A binder for this site must cover exposed hydrophobic side chains while accommodating the charged and polar groups among them. The target is a haloacid dehalogenase domain protein hydrolase from Methanohalophilus, and the binder is a 70-residue minibinder with three helices. All structures and outcomes here are computed, not measured.

Target: MENKLAVVFDSAGTLLHMYRVARDMSNGMMLEDVESTMLVAGRKGRALVVIHADMERILESQPRRLLSDFMEKEHVELDVSCSNGEVSPSDISKIVKQSDVVLGDVQEVFCRVKTRCPNIFYLACGLIVDIVEQSVTYVVSTGGRLYPESRDTLQTLHQRGAGLYIASGDSMKNLSRLSHCIGVPIDGVFDIASTFDKERIVQDLKKKYNKVIMVGDGMNDMLALRSADLGILTVQQGDSRPSRLQESADVVVGNIAEVVRFADEIISS

Starting binder: MSDPHTITPEELEEFLMWKFDEFRENFGDFVSEEDLENIRDYLLSLVKKARELGSFDFIVSVKDTFESPR

The two are predicted to dock like this:
Amino acid sequence: MENKLAVVFDSAGTLLHMYRVARDMSNGMMLEDVESTMLVAGRKGRALVVIHADMERILESQPRRLLSDFMEKEHVELDVSCSNGEVSPSDISKIVKQSDVVLGDVQEVFCRVKTRCPNIFYLACGLIVDIVEQSVTYVVSTGGRLYPESRDTLQTLHQRGAGLYIASGDSMKNLSRLSHCIGVPIDGVFDIASTFDKERIVQDLKKKYNKVIMVGDGMNDMLALRSADLGILTVQQGDSRPSRLQESADVVVGNIAEVVRFADEIISS
Amino acid sequence: MSDPHTITPEELEEFLMWKFDEFRENFGDFVSEEDLENIRDYLLSLVKKARELGSFDFIVSVKDTFESPR
Repeated sequence: MENKLAVVFDSAGTLLHMYRVARDMSNGMMLEDVESTMLVAGRKGRALVVIHADMERILESQPRRLLSDFMEKEHVELDVSCSNGEVSPSDISKIVKQSDVVLGDVQEVFCRVKTRCPNIFYLACGLIVDIVEQSVTYVVSTGGRLYPESRDTLQTLHQRGAGLYIASGDSMKNLSRLSHCIGVPIDGVFDIASTFDKERIVQDLKKKYNKVIMVGDGMNDMLALRSADLGILTVQQGDSRPSRLQESADVVVGNIAEVVRFADEIISS
Repeated sequence: MSDPHTITPEELEEFLMWKFDEFRENFGDFVSEEDLENIRDYLLSLVKKARELGSFDFIVSVKDTFESPR
């Protein structure tokens, strides 16, 4: 039967192995694999700020150039991802403008991420600002690399006749390259998807397909995993998961390629 | 049994404490004991707010704060 199966994938941690680095601006120490949100949680008045800039433009620029000058001249947008307490956009703007952070500081975190992943696919950067200290306390970078199996897995599912979808909290600016690389049509990519949005996407697809598989790795996939006809939790990123998250999925897999077996069982039934 | 379309405060607590334990294990030597206590207290305060408000939207918002940013 046509429209027999749809498969919805989260991106970070599900299709992409994620690498994270934070540079402590007080001592120059590099913290690898640290979650930036935990550094924000450590002190009231901190905020994580995402820098929406072209990575290549930053890498091509003189390392002694002020970050604030680059941002002004290139009309760089900032996005506040999270904060501990009240941190206004005007507080952030003042701190960044008066900061002595240079592009070299950002380039160094990019280099550390690239060292971990020479075939980096996804690269983003941000700042942790602290309104109590009136400073940029960390420069952060996040990179992602497709798991070796991700592209072949999606191509095999496509050959089986499955509809392929991505539902991610990331923006379309970052997701469009991923979509092209792995062969998910852009109209099958849902960006800026909250935990609720992912569940709604699954429910909507259940109206169009006989069966829907959800594949995810985190707490923000929990409602979608429960809502799918088959919820698959992947632990390929290598971390254990709490029992309540595992209980939201029907199956736990250690490698994204294992999804093909479950899809074949649905399609042949 | 909880509503399958909601995330309970207990589920949120389990997730946040799992994340805290992972952070302490990996980075406890690089941050102060005061910072570790502040992180733990902050996470538990988010769970407390989720219980008081009983709102699914609040619970979802709290979890998104601790996922990887863009």

Each round makes replacements in the reference, the best design so far, and is judged against it.

Problem 1. In your view, is F to Y at position 66, with R to Q at position 70, a gain or a loss for binding?

Solution. Seemingly neither; the prediction is a wash. In helix 3, F66 rests against target T37 and M38, whereas tyrosine only grazes E35 and T37. At the binder's tip, neither arginine nor glutamine makes much contact. The starting design remains the reference.

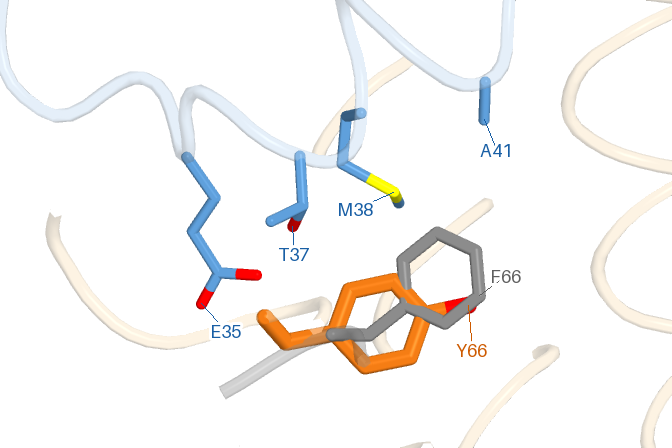
F (gray) to Y (orange) at position 66, with target E35, T37, M38 and A41 in blue. These views use one predicted model apiece and draw its polar contacts as dashes; a bond that most other predictions lack is treated as absent in the text.

Problem 2. Would Y to S at position 42 hurt the binder's grip?

Solution. Yes, binding is predicted to weaken. Y42 in helix 2 lies against target A41 and N84. The serine variant cannot be placed reliably, so blaming the lost ring contacts is only an inference. Tyrosine stays.

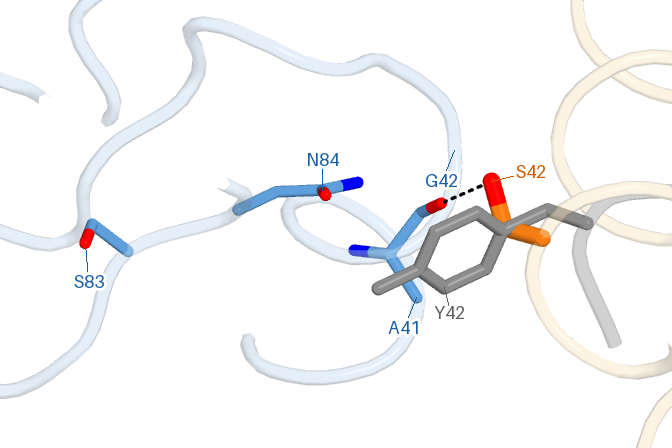
Y to S at position 42, with target A41, G42, S83 and N84.

Problem 3. Does F to Y at position 23 weaken the interaction?

Solution. No, the modelled interaction is essentially unaffected. This helix 1 ring still covers target V34 and M38, though no longer L39. The added hydroxyl seems tolerated but unrewarded, and the reference stands.

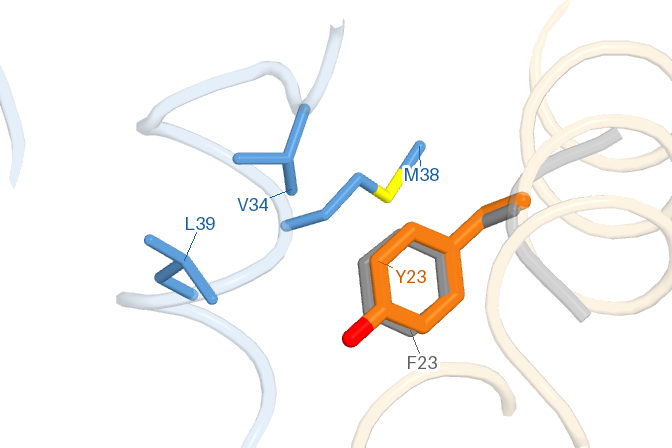
F to Y at position 23, with target V34, M38 and L39.

Problem 4. Would you call E to D at position 10 a gain or a loss?

Solution. Neither, by the prediction. E10 in helix 1 has no lasting target contact, and the shorter aspartate merely brushes target R244, so little seems at stake. Glutamate is kept.

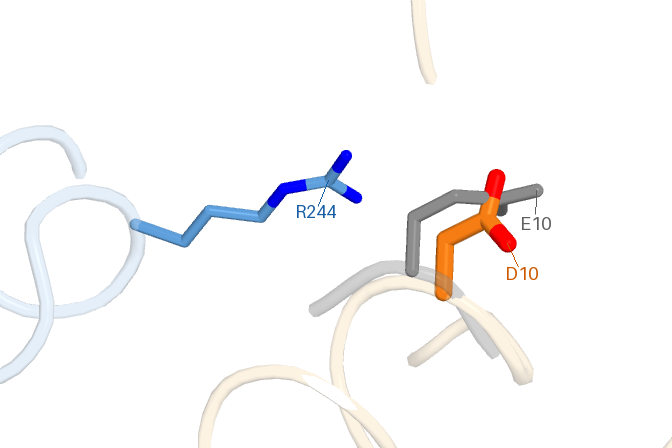
E to D at position 10, with target R244.

Problem 5. Would E to W at position 10, with I to E at position 39, hurt the grip?

Solution. Yes, predicted binding is far weaker. I39 in helix 2 sits against target M38, A41 and G42, while binder E10 has no steady partner. No dependable arrangement emerges for the variant. Burying a charge at position 39 is a plausible cause, but the tryptophan may contribute. Both are discarded.

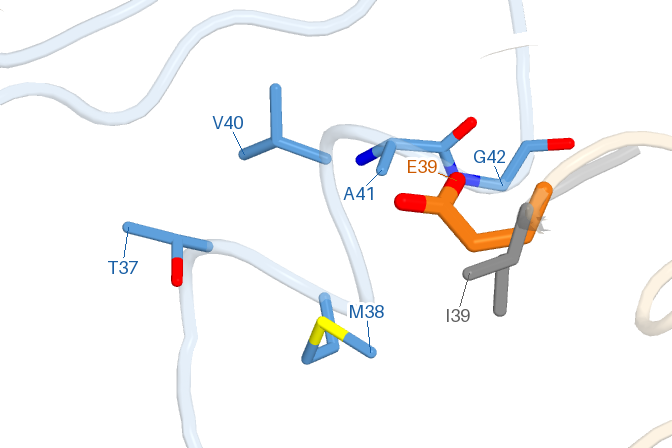
I to E at position 39, laid onto the earlier design's pose, with target M38, A41 and G42.

Problem 6. Does R to W at position 70 weaken the interaction?

Solution. No, the computed interaction tightens greatly. The terminal arginine only skims target V50 and Y122. Tryptophan nestles against target L48, V50, A124, C125, G126, V140 and T142, and its backbone hydrogen-bonds to that of S36. The backbones of binder S68 and P69 also gain bonds to target R20. The broad ring apparently fills a largely nonpolar pocket on the target's strands, anchoring the tail. This becomes the reference.

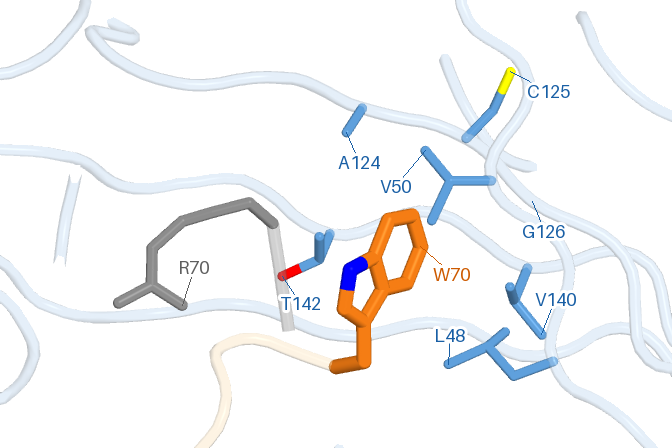
R to W at position 70, the old binder laid onto the new pose, with target L48, V50, A124 and V140.

Problem 7. Is T to H at position 65 a gain or a loss, in your view?

Solution. Seemingly a loss, as modelled. Either residue touches target C82 from helix 3, so the local contacts do not explain it. Binder N38 and L43 lose their packing against target G42 and M38, perhaps because the larger ring shifts the fit. Threonine stays.

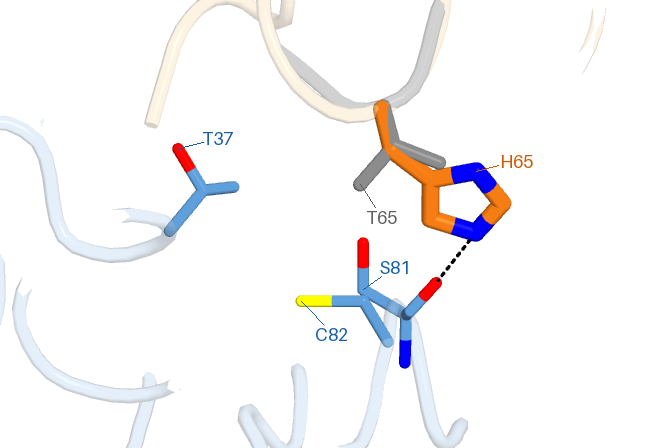
T to H at position 65, with target T37, S81 and C82.

Problem 8. Would E to D at position 14, with P to D at position 69, hurt the grip?

Solution. Yes, binding is expected to weaken sharply. In helix 1, D14 keeps the salt bridge to target R244 but loses glutamate's hydrogen bonds to the S243 and R244 backbone. In the tail, D69 gains a salt bridge to target R20 and bonds to S36 and T37, giving up proline's packing against Y122 and backbone bonds to R20 and T142. Binder S68 and W70 lose backbone bonds too, suggesting a displaced tail. Neither replacement can be blamed alone, and neither is kept.

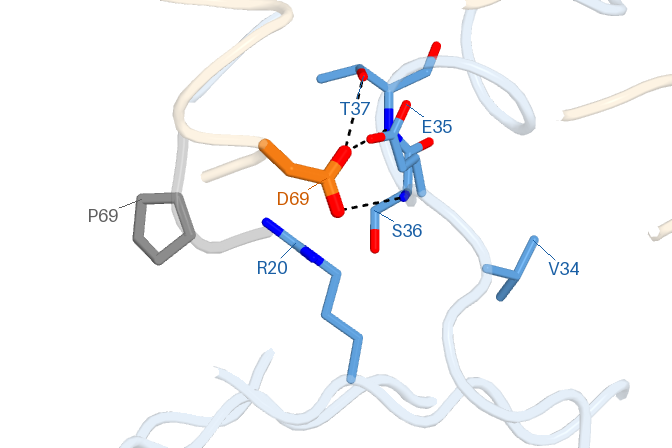
P to D at position 69, the old binder laid onto the new pose, with target R20, S36 and T37.

Problem 9. Does F to I at position 66, with E to V at position 67, weaken the interaction?

Solution. Yes, the predicted interaction weakens. Isoleucine loses the ring's contact with target T37 and M38. Valine finds no steady partner, whereas E67 hydrogen-bonds to the backbone of target M219 and N220. Either loss in helix 3 could matter, and the reference stands.

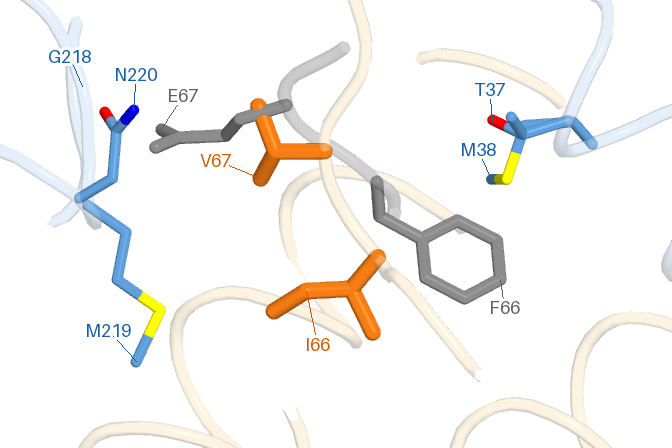
F to I at position 66 and E to V at position 67, with target T37, M38, M219 and N220.

Problem 10. Would you judge E to P at position 67 a gain or a loss?

Solution. A large predicted loss. Proline only brushes target G218 and N220, forfeiting glutamate's hydrogen bonds, and binder K63 loses contacts with target T195 and M219. The valine-bearing variant also lacks glutamate's bonds yet suffers less, so proline may additionally distort helix 3. Glutamate stays.

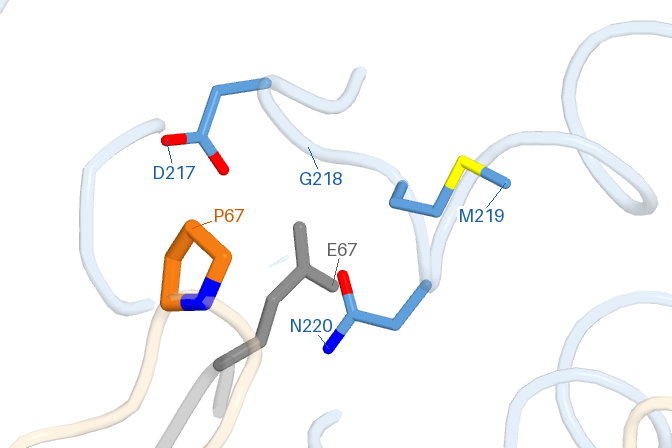
E to P at position 67, with target G218, M219 and N220.

Problem 11. Would W to Y at position 70 hurt the grip?

Solution. Yes, modelled binding weakens. Tyrosine retains the backbone bond with target S36 and still meets L48, V50 and A124, but not C125, G126, V140 or T142. The smaller ring probably underfills the pocket. Tryptophan is retained.

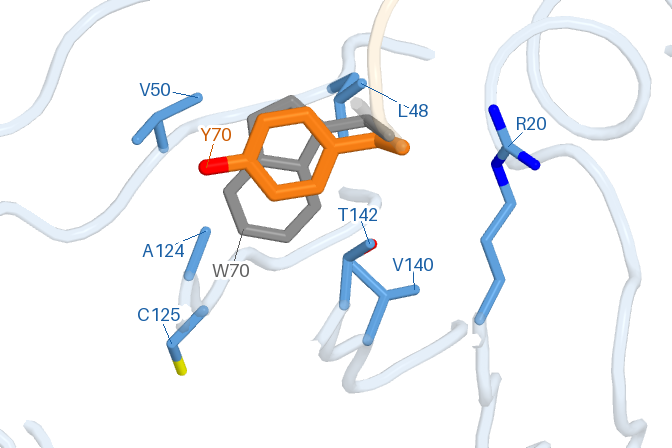
W to Y at position 70, with target L48, V50, A124 and V140.

Problem 12. Does I to A at position 39 weaken the interaction?

Solution. No, it is predicted to tighten. Alanine touches only target A41, giving up M38 and G42. However, binder F20 now meets target M38, binder D35 leans on target R43, and binder K63 bonds to the backbone of target M219. A smaller side chain may let the helices settle better. This becomes the reference.

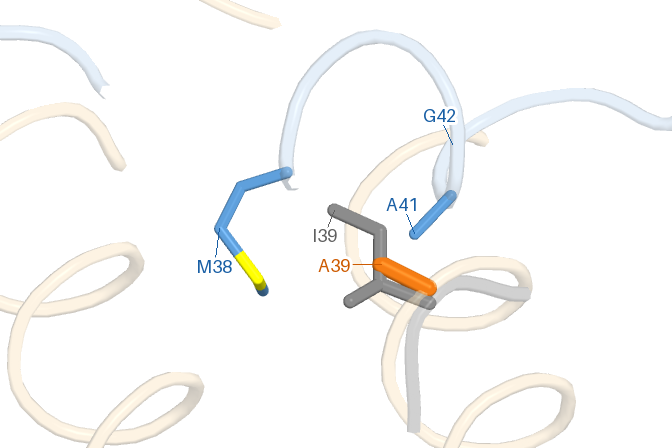
I to A at position 39, with target M38, A41 and G42.

Problem 13. Is F to N at position 27 a gain or a loss for binding?

Solution. Seemingly neither; it computes as a wash. F27 in helix 1 lies along target E32, D33 and V34. Asparagine keeps the V34 contact and hydrogen-bonds to the E32 backbone, which may offset the lost packing. The reference is unchanged.

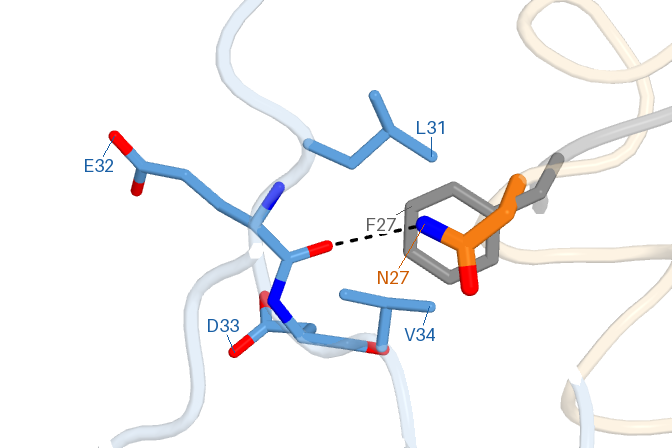
F to N at position 27, with target E32, D33 and V34.

Problem 14. Would F to R at position 66 hurt the grip?

Solution. Yes, predicted binding falls steeply. The variant has no trustworthy placement, so its contacts are unknown. A flexible, charged side chain probably suits the surface of target T37 and M38 much less than an aromatic ring does. Phenylalanine stays.

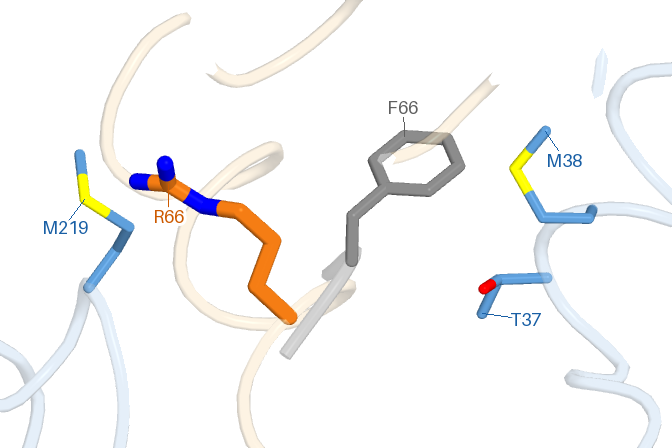
F to R at position 66, laid onto the earlier design's pose, with target T37, M38 and M219.

Problem 15. Does W to D at position 18, with W to V at position 70, weaken the interaction?

Solution. Yes, the modelled interaction weakens greatly. W18 in helix 1 spreads over target loop residues S240, R241 and P242, while aspartate scarcely reaches P242. V70 keeps packing only against target V50, C125 and V140. Both shed broad ring surfaces, so their shares of the loss are unclear. Neither is kept.

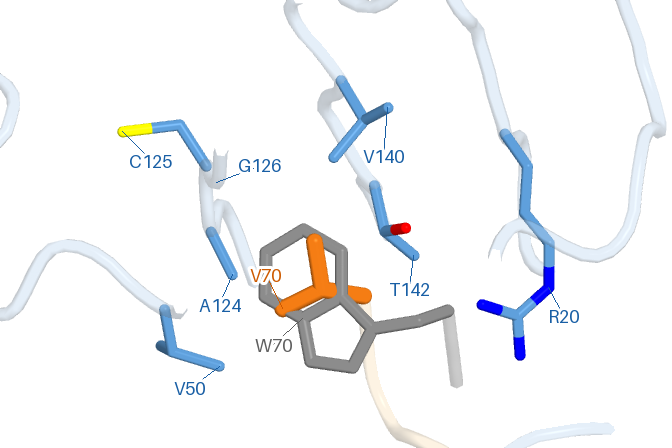
W to V at position 70, with target V50, C125 and V140.

Problem 16. Would you call F to Q at position 56, with K to V at position 63, a gain or a loss?

Solution. Seemingly a gain, as predicted. In helix 3, Q56 preserves the contact with target F196. V63 gives up lysine's hydrogen bond to the target M219 backbone but fits against both M219 and N220. Binder D64 newly touches target S194 and bonds to the T195 backbone. The helix may seat better, though neither replacement can be credited alone. Both enter the reference.

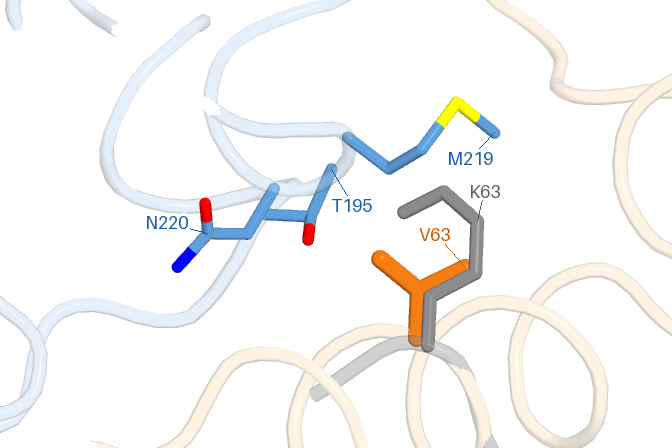
K to V at position 63, with target T195, M219 and N220.

The best design overall carries I to A at position 39, F to Q at position 56, K to V at position 63 and R to W at position 70. It is predicted to bind far better than the start, with a confidently modelled interface.

Final binder: MSDPHTITPEELEEFLMWKFDEFRENFGDFVSEEDLENARDYLLSLVKKARELGSQDFIVSVVDTFESPW

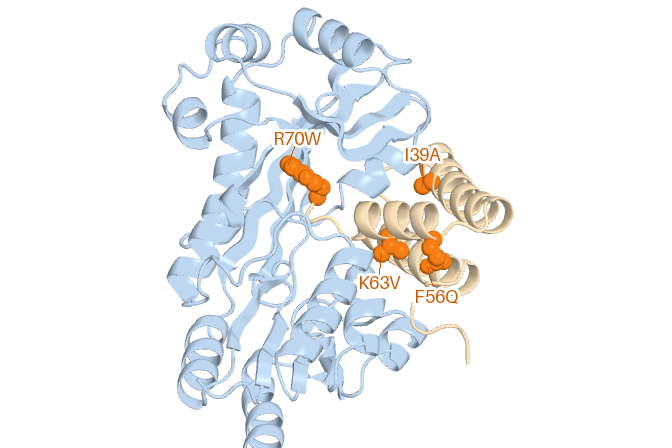
The final complex, with the target pale blue, the binder pale orange and side chains that differ from the start as orange spheres.

Above all, the predictions favor tryptophan at binder position 70, filling the pocket around target L48, V50 and V140 while the tail's backbone bonds to R20 and S36. They also favor a small residue at 39, aromatic rings at 42 and 66, and glutamate at 67 to reach the target M219 backbone. Support for binder E14, W18, Q56, V63 and P69 comes only from paired replacements. Aspartate at 10, tyrosine at 23 and asparagine at 27 are tolerated without benefit. The predictions argue against shrinking 42 or 70, histidine at 65, arginine at 66, proline at 67 and, less certainly, a negative charge at 39.